Redesigning an antibody against MltG

A leucine sits at the end of a helix in the endolytic transglycosylase MltG from Tepidibacter, its oily side chain flanked in sequence by a glutamate and an asparagine. This helix, the following loop and a second helix form the site for our antibody Fv. All structures and effects here come from computation, and none from experiment.

Target: MNINTTIEDTKTPSEDNSKIAMQDVVYFQVKSGQSGAQVASNLEDLGLIESSQDFLAKLKELNLENSIKANTYKLKTELSIDEIISILTK

Starting antibody: VH: EVQLVESGGGLVQPGGSLRLSCAASGFTISSANMHWVRQAPGKGLEWVAVIIPSIDLTAYADSVKGRFTISADTSKNTAYLQMNSLRAEDTAVYYCARVPFSGLNALDYWGQGTLVTVSS VL: DIQMTQSPSSLSASVGDRVTITCRASQDIDDYLAWYQQKPGKAPKLLIYSASSLYSGVPSRFSGSGSGTDFTLTISSLQPEDFATYYCQQNYNIYLTFGQGTKVEIK

Folding the sequences together gives this model.
Amino acid sequence: MNINTTIEDTKTPSEDNSKIAMQDVVYFQVKSGQSGAQVASNLEDLGLIESSQDFLAKLKELNLENSIKANTYKLKTELSIDEIISILTK
Amino acid sequence: EVQLVESGGGLVQPGGSLRLSCAASGFTISSANMHWVRQAPGKGLEWVAVIIPSIDLTAYADSVKGRFTISADTSKNTAYLQMNSLRAEDTAVYYCARVPFSGLNALDYWGQGTLVTVSS
Amino acid sequence: DIQMTQSPSSLSASVGDRVTITCRASQDIDDYLAWYQQKPGKAPKLLIYSASSLYSGVPSRFSGSGSGTDFTLTISSLQPEDFATYYCQQNYNIYLTFGQGTKVEIK
């Protein structure tokens, strides 16, 4: 019945906290020319981060506020600010 | 008080490999962006790579992408540059330098450099 | 890739002269521009960050100006110890690039 037999279904058999928090994935678009502040605001509006100000402050601290790459990203909803920054700047 | 000391330079044949180290003191490399910058004899400065250890982010210049790997060992407070498939044009003094998490956003401390010579 | 172009490539000046070095970016980099001094056989030293902010310990005869694409380093009264090569560098993003350098020689 399942015609897709890829290994993407290798989730752990049990667990717990992850079921409640980590099932959702959001496709998040960064458009060419968006500022770090615009990206932070959009992340907050989608509920992917709690505070756009905290996200932008972390970008500035890391010297990454102009290093976010335009792309469409597949983001889990329980990522930390640091994890999101790493994904958006690789 | 901040110090960066490069080591691992030397003479190597084309196609060879070499690993450079940048030992840091007076700050924690997990609180900085760590860069490698090189200078061929008689030439200008060329950026090579960066690692941000706190978020495990790396980036490379196009001239070295696929051949060089920057890494960090925060328990030793040391950054590394693994250089593979070396070419004559990789001959240079290699500097490590930092950008601090202070918002200064410039290379405020540099090591003294280590010479890499790629020659038959 | 953001290209940085310095002018002139070299210059000769006398002690006491006002020296001006320019740097042009291939795109708007706001004020994300640093200036470095390098003497032969030595590592570069930071002079100016954020286009115009003087780094700690740098003599006040050094100043930087500009934003966007056009930047200037000025030495108001050249001293014998200012013989060096000067580099501009964009840090707008993490893919740093340097100008080709300006060698300052005394007459």

Antibody residues are marked HC (heavy chain) or LC (light chain) and numbered sequentially along each chain. Unmarked residues belong to the target. Each design makes swaps in the parent, the best design so far.

At the start, HC Ile52, Ile55 and Leu57 in CDR-H2 cover Leu62, Leu64 and the second helix. CDR-H3 meets Glu61 through Asn63, while the LC follows the target loop as far as Lys69.

Is predicted binding enhanced by HC F101V+G103I with LC Y32D? Result: no, diminished. In the parent, HC Phe101 rests against Glu61 and Leu62, HC Gly103 grazes Asn63, and LC Tyr32 in CDR-L1 hydrogen-bonds to Glu65. The variant cannot be placed reliably, so the cause is uncertain, though an aspartate near Glu65 could be repelled.

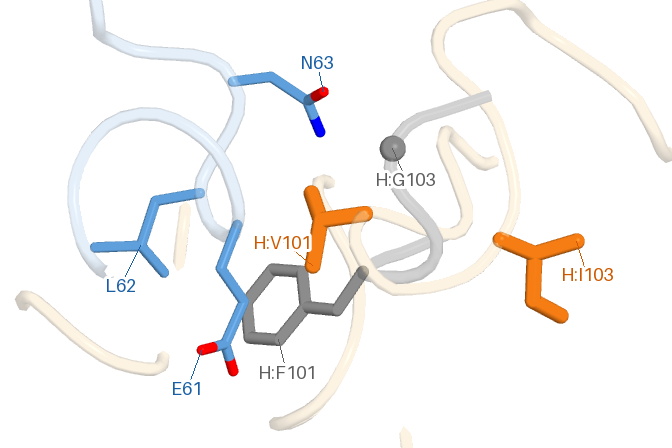
HC F101V+G103I laid onto the parent's pose by Glu61, Leu62 and Asn63, with old side chains gray, new ones orange and target residues blue. Only one of the repeated predictions is pictured each time, with dashes for its possible hydrogen bonds; some don't hold up in repeat predictions, and the text doesn't count them.

True or false: HC I55L with LC Y92F strengthens modelled binding. Result: false; it is essentially unchanged, and the parent stays. HC Leu55 still contacts Leu62 and Asp82 but loses the packing and backbone hydrogen bond with Ser86. In CDR-L3, LC Phe92 holds Asn66 as tyrosine does, through contacts that need no hydroxyl.

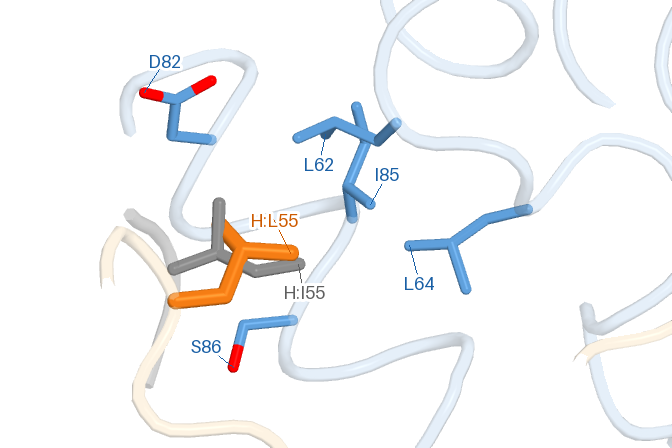
HC I55L among Leu62, Leu64, Asp82, Ile85 and Ser86.

Does HC F101N with LC Y32H tend to improve or spoil predicted binding? Result: it tends to improve it, and this becomes the parent. HC Asn101 keeps Leu62 but releases Glu61, and LC His32 gives up the Glu65 bond, only brushing Asn66. Nearby, HC Asn105 gains a hydrogen bond to Asn63, so the smaller side chains may let CDR-H3 settle better.

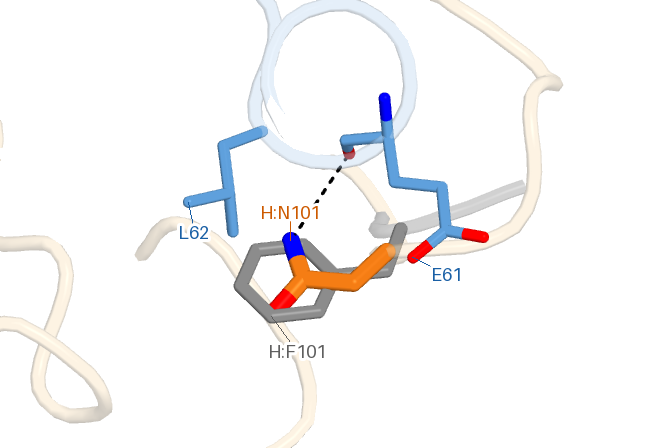
HC F101N beside Glu61 and Leu62.

How does HC N33H+I55L change computed binding? Result: it erodes it severely, leaving no dependable pose. The parent's HC Asn33, in CDR-H1, hydrogen-bonds to the Leu62 backbone, and HC Ile55 touches Leu62, Asp82 and Ser86. Since an earlier design tolerates HC Leu55, the bulkier histidine is the likelier culprit, though it is not tested alone.

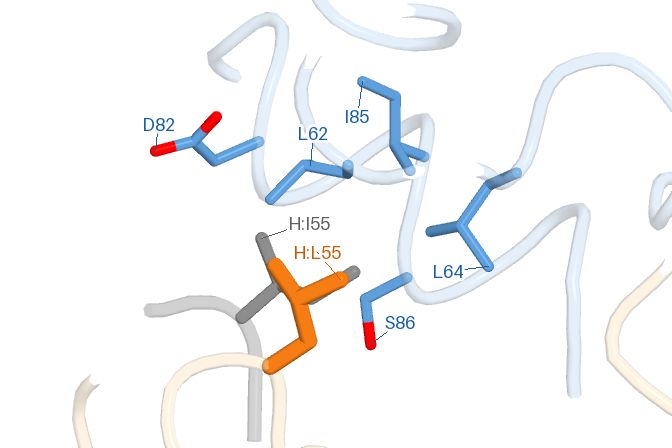
HC I55L with Leu62, Asp82 and Ser86.

HC N33V+L57D with LC Y92D: good idea or bad idea? Result: bad idea; expected binding drops steeply. The swaps replace the residues holding the Leu62 backbone, Thr89 and Asn66, respectively. Carboxylates are costly to shield from water and may suit these packed positions poorly, but there is no trustworthy structure to check.

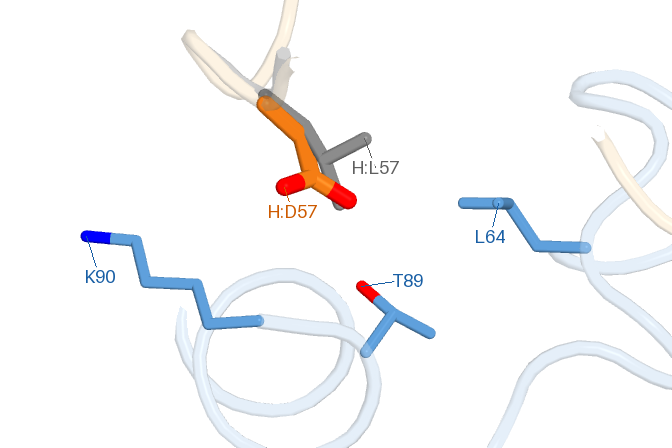
HC L57D laid onto the parent's pose near Leu64, Thr89 and Lys90.

How does HC V99Q with LC H32Y affect the modelled bound state? Result: it is greatly destabilised, and its geometry is uncertain. HC Val99 has no lasting target contact and LC His32 only skims Asn66, so contacts explain little. Tyrosine merely restores the starting residue, which suggests that glutamine may disturb the base of CDR-H3.

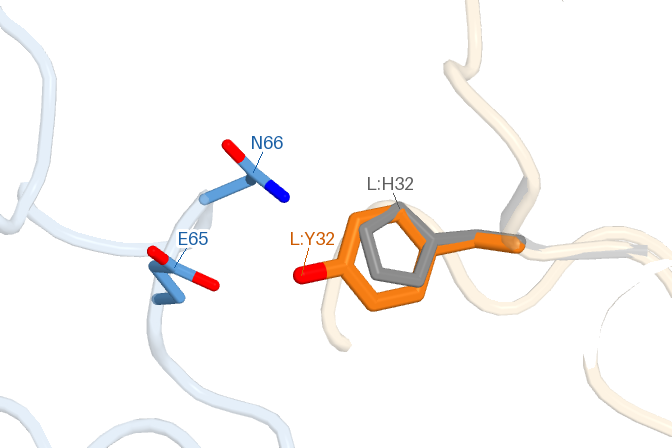
LC H32Y laid onto the parent's pose by Glu65 and Asn66.

Is predicted binding enhanced by LC I94K? Result: yes, greatly, and the swap is carried forward. Like isoleucine, this CDR-L3 lysine lies against Leu64 and Ser67 and bonds to Ser67 through its backbone. It also reaches the backbone of Thr89 with a new hydrogen bond. A carbonyl at a helix end is a natural partner for an ammonium group, which plausibly explains the gain.

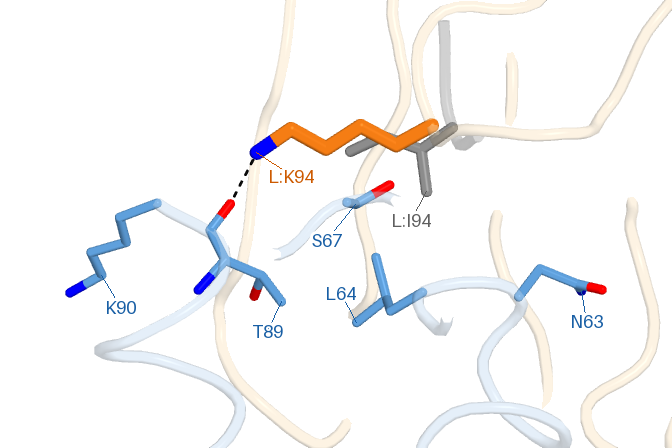
LC I94K among Leu64, Ser67, Thr89 and Lys90.

True or false: HC I55V+P100R+L104R strengthens computed binding. Result: false; it gets much weaker. HC Val55 keeps Leu62, Asp82 and the Ser86 hydrogen bond, while its packing shifts from Ser86 to Ile85. The faint touch of HC Pro100 on Glu61 disappears, and neither arginine finds a steady target partner. These modest changes hardly explain the loss, though the arginines might distort CDR-H3.

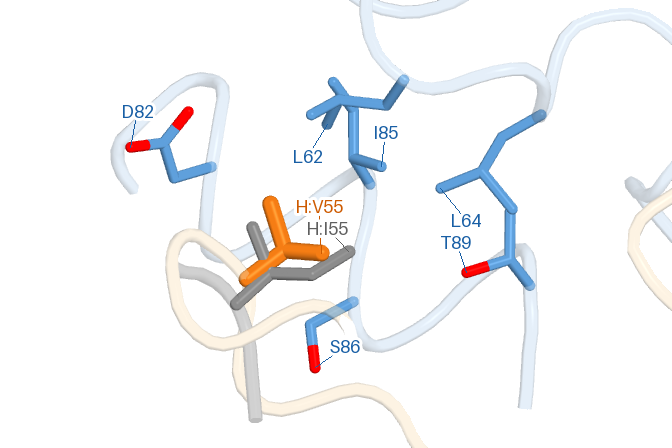
HC I55V with Leu62, Asp82, Ile85 and Ser86.

Does HC S31D+I52Y+S102G tend to improve or spoil modelled binding? Result: it tends to improve it, giving a new parent. HC Tyr52 covers Leu62 and Leu64 as isoleucine does, and HC position 31 stays clear of the target. Where serine only grazes Glu61, HC Gly102 forms a backbone-to-backbone hydrogen bond. HC Leu57 gains Lys90, while HC Asn33 loses its Leu62 bond and LC Lys94 leaves Leu64. The broader ring and the flexible glycine could both contribute.

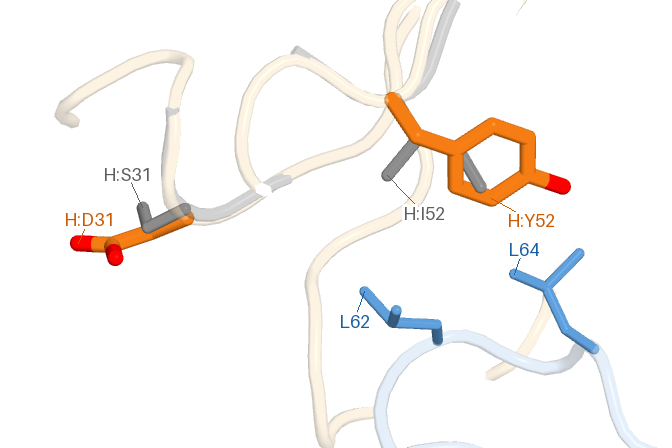
HC I52Y+S31D shown with Leu62 and Leu64.

How does HC G102S with LC Y92L change expected binding? Result: it erodes it. With serine back, the Glu61 backbone bond vanishes. LC Leu92 still lies against Asn66 but bonds through its backbone, where tyrosine uses its side chain. HC Asn105 also loses its Asn63 bond. HC Asn33 regains the Leu62 backbone and LC Asn93 meets Ser67, apparently without making up the difference.

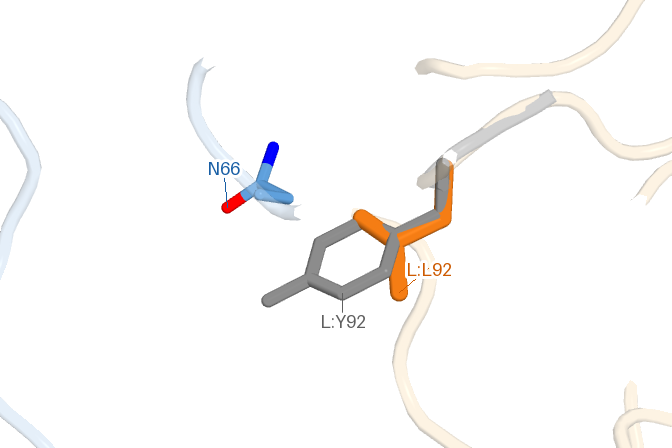
LC Y92L beside Asn66.

HC L57Y+P100K: good idea or bad idea? Result: bad idea; predicted affinity falls sharply. HC Leu57 nestles against Leu64, Thr89 and Lys90, whereas tyrosine packs only against Lys90 and bonds to the Thr89 backbone. HC Ile55 loses hold of Ser86, perhaps because the ring displaces CDR-H2. HC Lys100 also lacks proline's light contacts with Glu61 and Asn63, so either swap could be responsible.

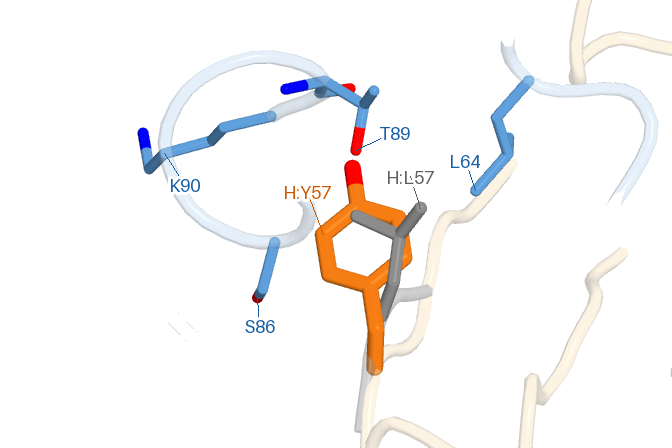
HC L57Y among Leu64, Ser86, Thr89 and Lys90.

What does HC S54A+I55T with LC Y92H do to the computed bound state? Result: it is strongly destabilised, and no clear pose emerges. In the parent, HC Ser54 skims Leu62 and Asp82, HC Ile55 packs between the helices, and LC Tyr92 holds Asn66. A polar threonine may serve poorly beside Leu62, but the effects cannot be separated.

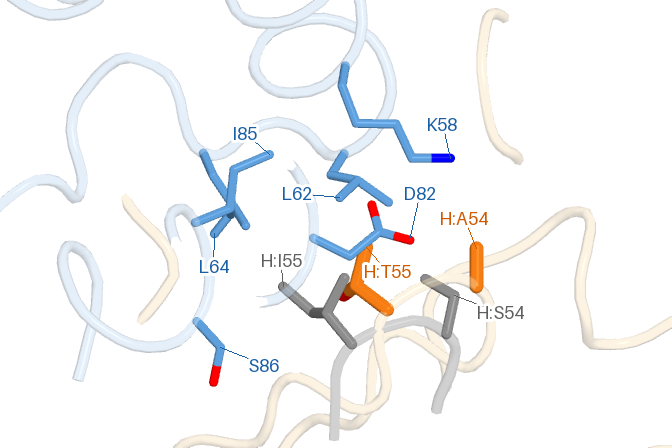
HC S54A+I55T near Lys58, Leu62, Asp82 and Ser86.

Is modelled binding enhanced by HC S54E with LC Y95D? Result: yes, enhanced, and both swaps join the parent. HC Glu54 replaces serine's marginal contacts with a salt bridge to Lys58, which may outweigh its closeness to the acidic Glu61 and Asp82. LC Tyr95 by now only brushes Lys69, and the aspartate has no steady contact. HC Asn101 also regains Leu62, and LC Lys94 regains Leu64.

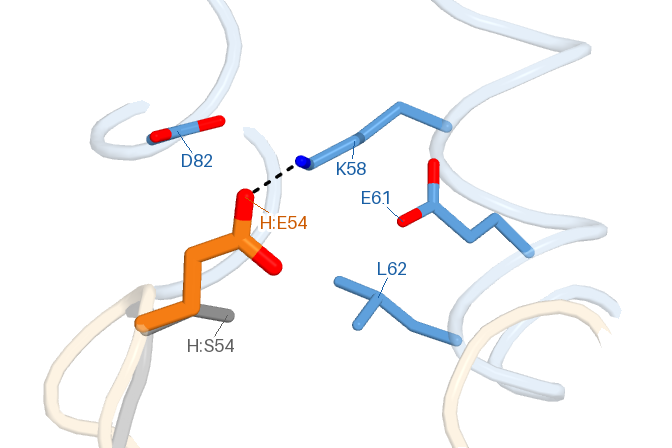
HC S54E with Lys58, Glu61, Leu62 and Asp82.

True or false: HC G102I strengthens predicted binding. Result: false; it gets far weaker. The Glu61 backbone bond goes and HC Asn101 leaves Leu62, although LC Asn91 gains a backbone bond to Asn63. Serine also lacks the Glu61 bond, which suggests that this close approach needs glycine's small size or backbone freedom.

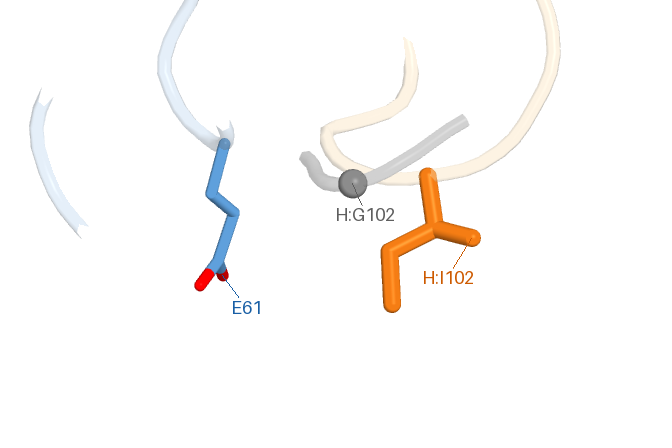
HC G102I beside Glu61.

Does HC Y52W+G102Y tend to improve or spoil expected binding? Result: it spoils it badly, and the complex cannot be modelled with confidence. Losing the glycine that bonds to Glu61 could be enough, given the isoleucine result. Whether tryptophan alone could replace tyrosine over Leu62 and Leu64 remains open.

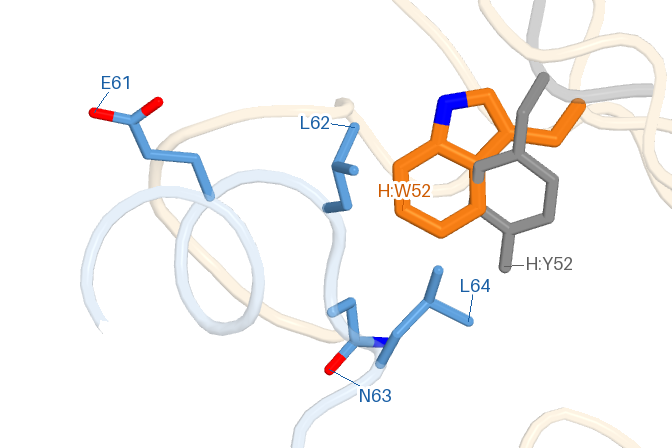
HC Y52W with Glu61, Leu62, Asn63 and Leu64.

How does HC I55R change computed binding? Result: it erodes it heavily. The parent's isoleucine fits among Leu62, Asp82, Ile85 and Ser86, with its backbone bonded to Ser86. Arginine yields no reliable pose. It is probably too long and polar for this snug spot, even with Asp82 nearby.

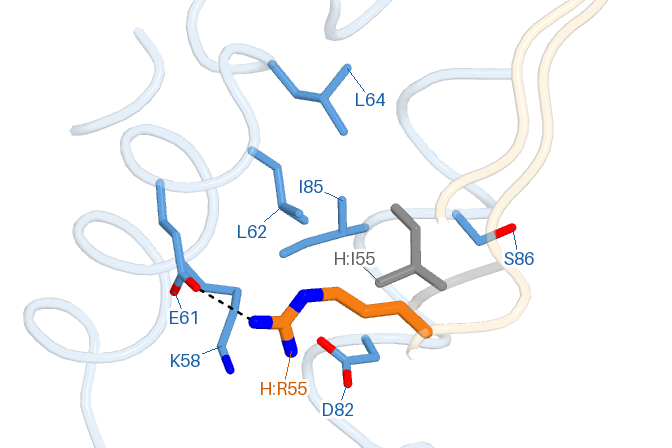
HC I55R among Leu62, Asp82, Ile85 and Ser86.

HC Y52Q: good idea or bad idea? Result: bad idea; modelled binding plunges. Glutamine keeps Leu62 but loses Leu64. Tyrosine and isoleucine can each span both, so hydrophobic coverage seems to matter. The interface also rearranges: HC Asn33 bonds to the Leu62 backbone and HC Val99 and HC Pro100 engage Asn63, while HC Asn101 leaves Leu62 and the hydrogen bonds from HC Asn105 and LC Tyr92 break.

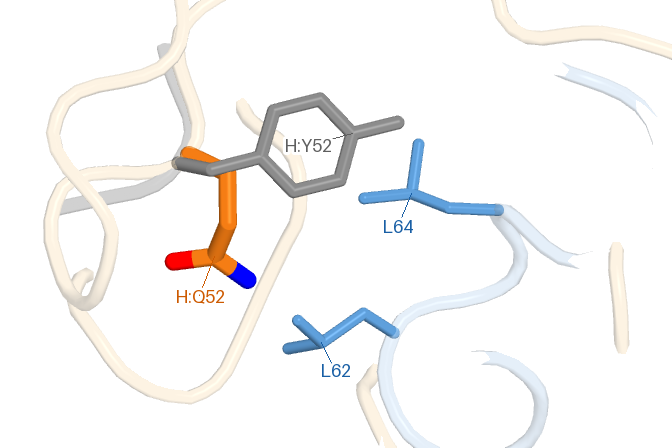
HC Y52Q beside Leu62 and Leu64.

How does HC N101L affect the predicted bound state? Result: it is destabilised. Leucine keeps asparagine's Leu62 contact and adds Glu61, much like the original phenylalanine. The contacts do not explain the loss, though a greasy side chain may make a poorer neighbour for that glutamate.

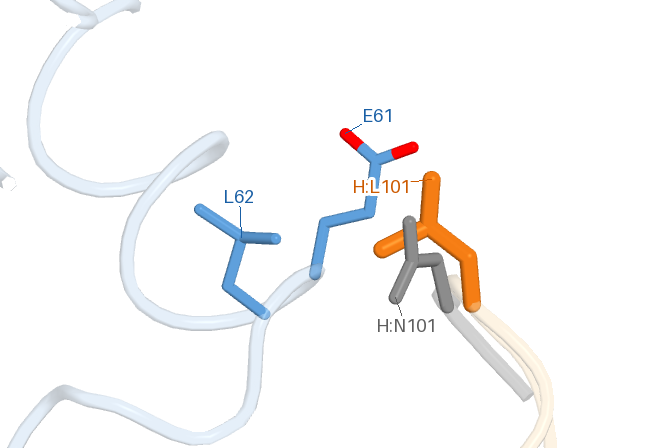
HC N101L beside Glu61 and Leu62.

The best design overall carries HC S31D+I52Y+S54E+F101N+S102G and LC Y32H+I94K+Y95D. It is predicted to bind far better than the start, with a confidently modelled interface.

Final antibody: VH: EVQLVESGGGLVQPGGSLRLSCAASGFTISDANMHWVRQAPGKGLEWVAVIYPEIDLTAYADSVKGRFTISADTSKNTAYLQMNSLRAEDTAVYYCARVPNGGLNALDYWGQGTLVTVSS VL: DIQMTQSPSSLSASVGDRVTITCRASQDIDDHLAWYQQKPGKAPKLLIYSASSLYSGVPSRFSGSGSGTDFTLTISSLQPEDFATYYCQQNYNKDLTFGQGTKVEIK

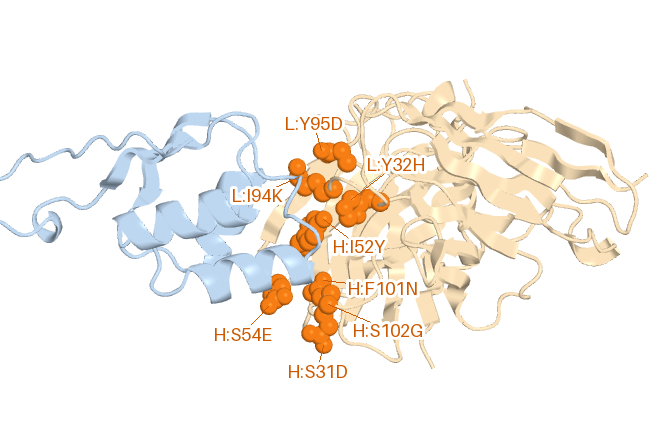
The whole final complex, with the target pale blue, the antibody pale orange and side chains that differ from the start as orange spheres.

The predictions favor a hydrophobic centre supplied by CDR-H2: HC Tyr52 across Leu62 and Leu64, an aliphatic residue such as HC Ile55 between the helices, and HC Leu57 against Leu64, Thr89 and Lys90. Around it they favor polar partners. The best supported, each by a single swap, are LC Lys94 reaching the Thr89 backbone and HC Gly102 meeting the Glu61 backbone, with asparagine also preferred over leucine at HC position 101. HC Glu54 at Lys58, HC Asn105 at Asn63 and LC Tyr92 at Asn66 complete the rim, though their separate contributions are untested.

The predictions disfavor bulk at HC position 102, arginine at HC position 55 and glutamine at HC position 52. Designs that alter HC Asn33, HC Val99 or HC Pro100 also fare poorly, always alongside other swaps, so even residues with little target contact deserve caution.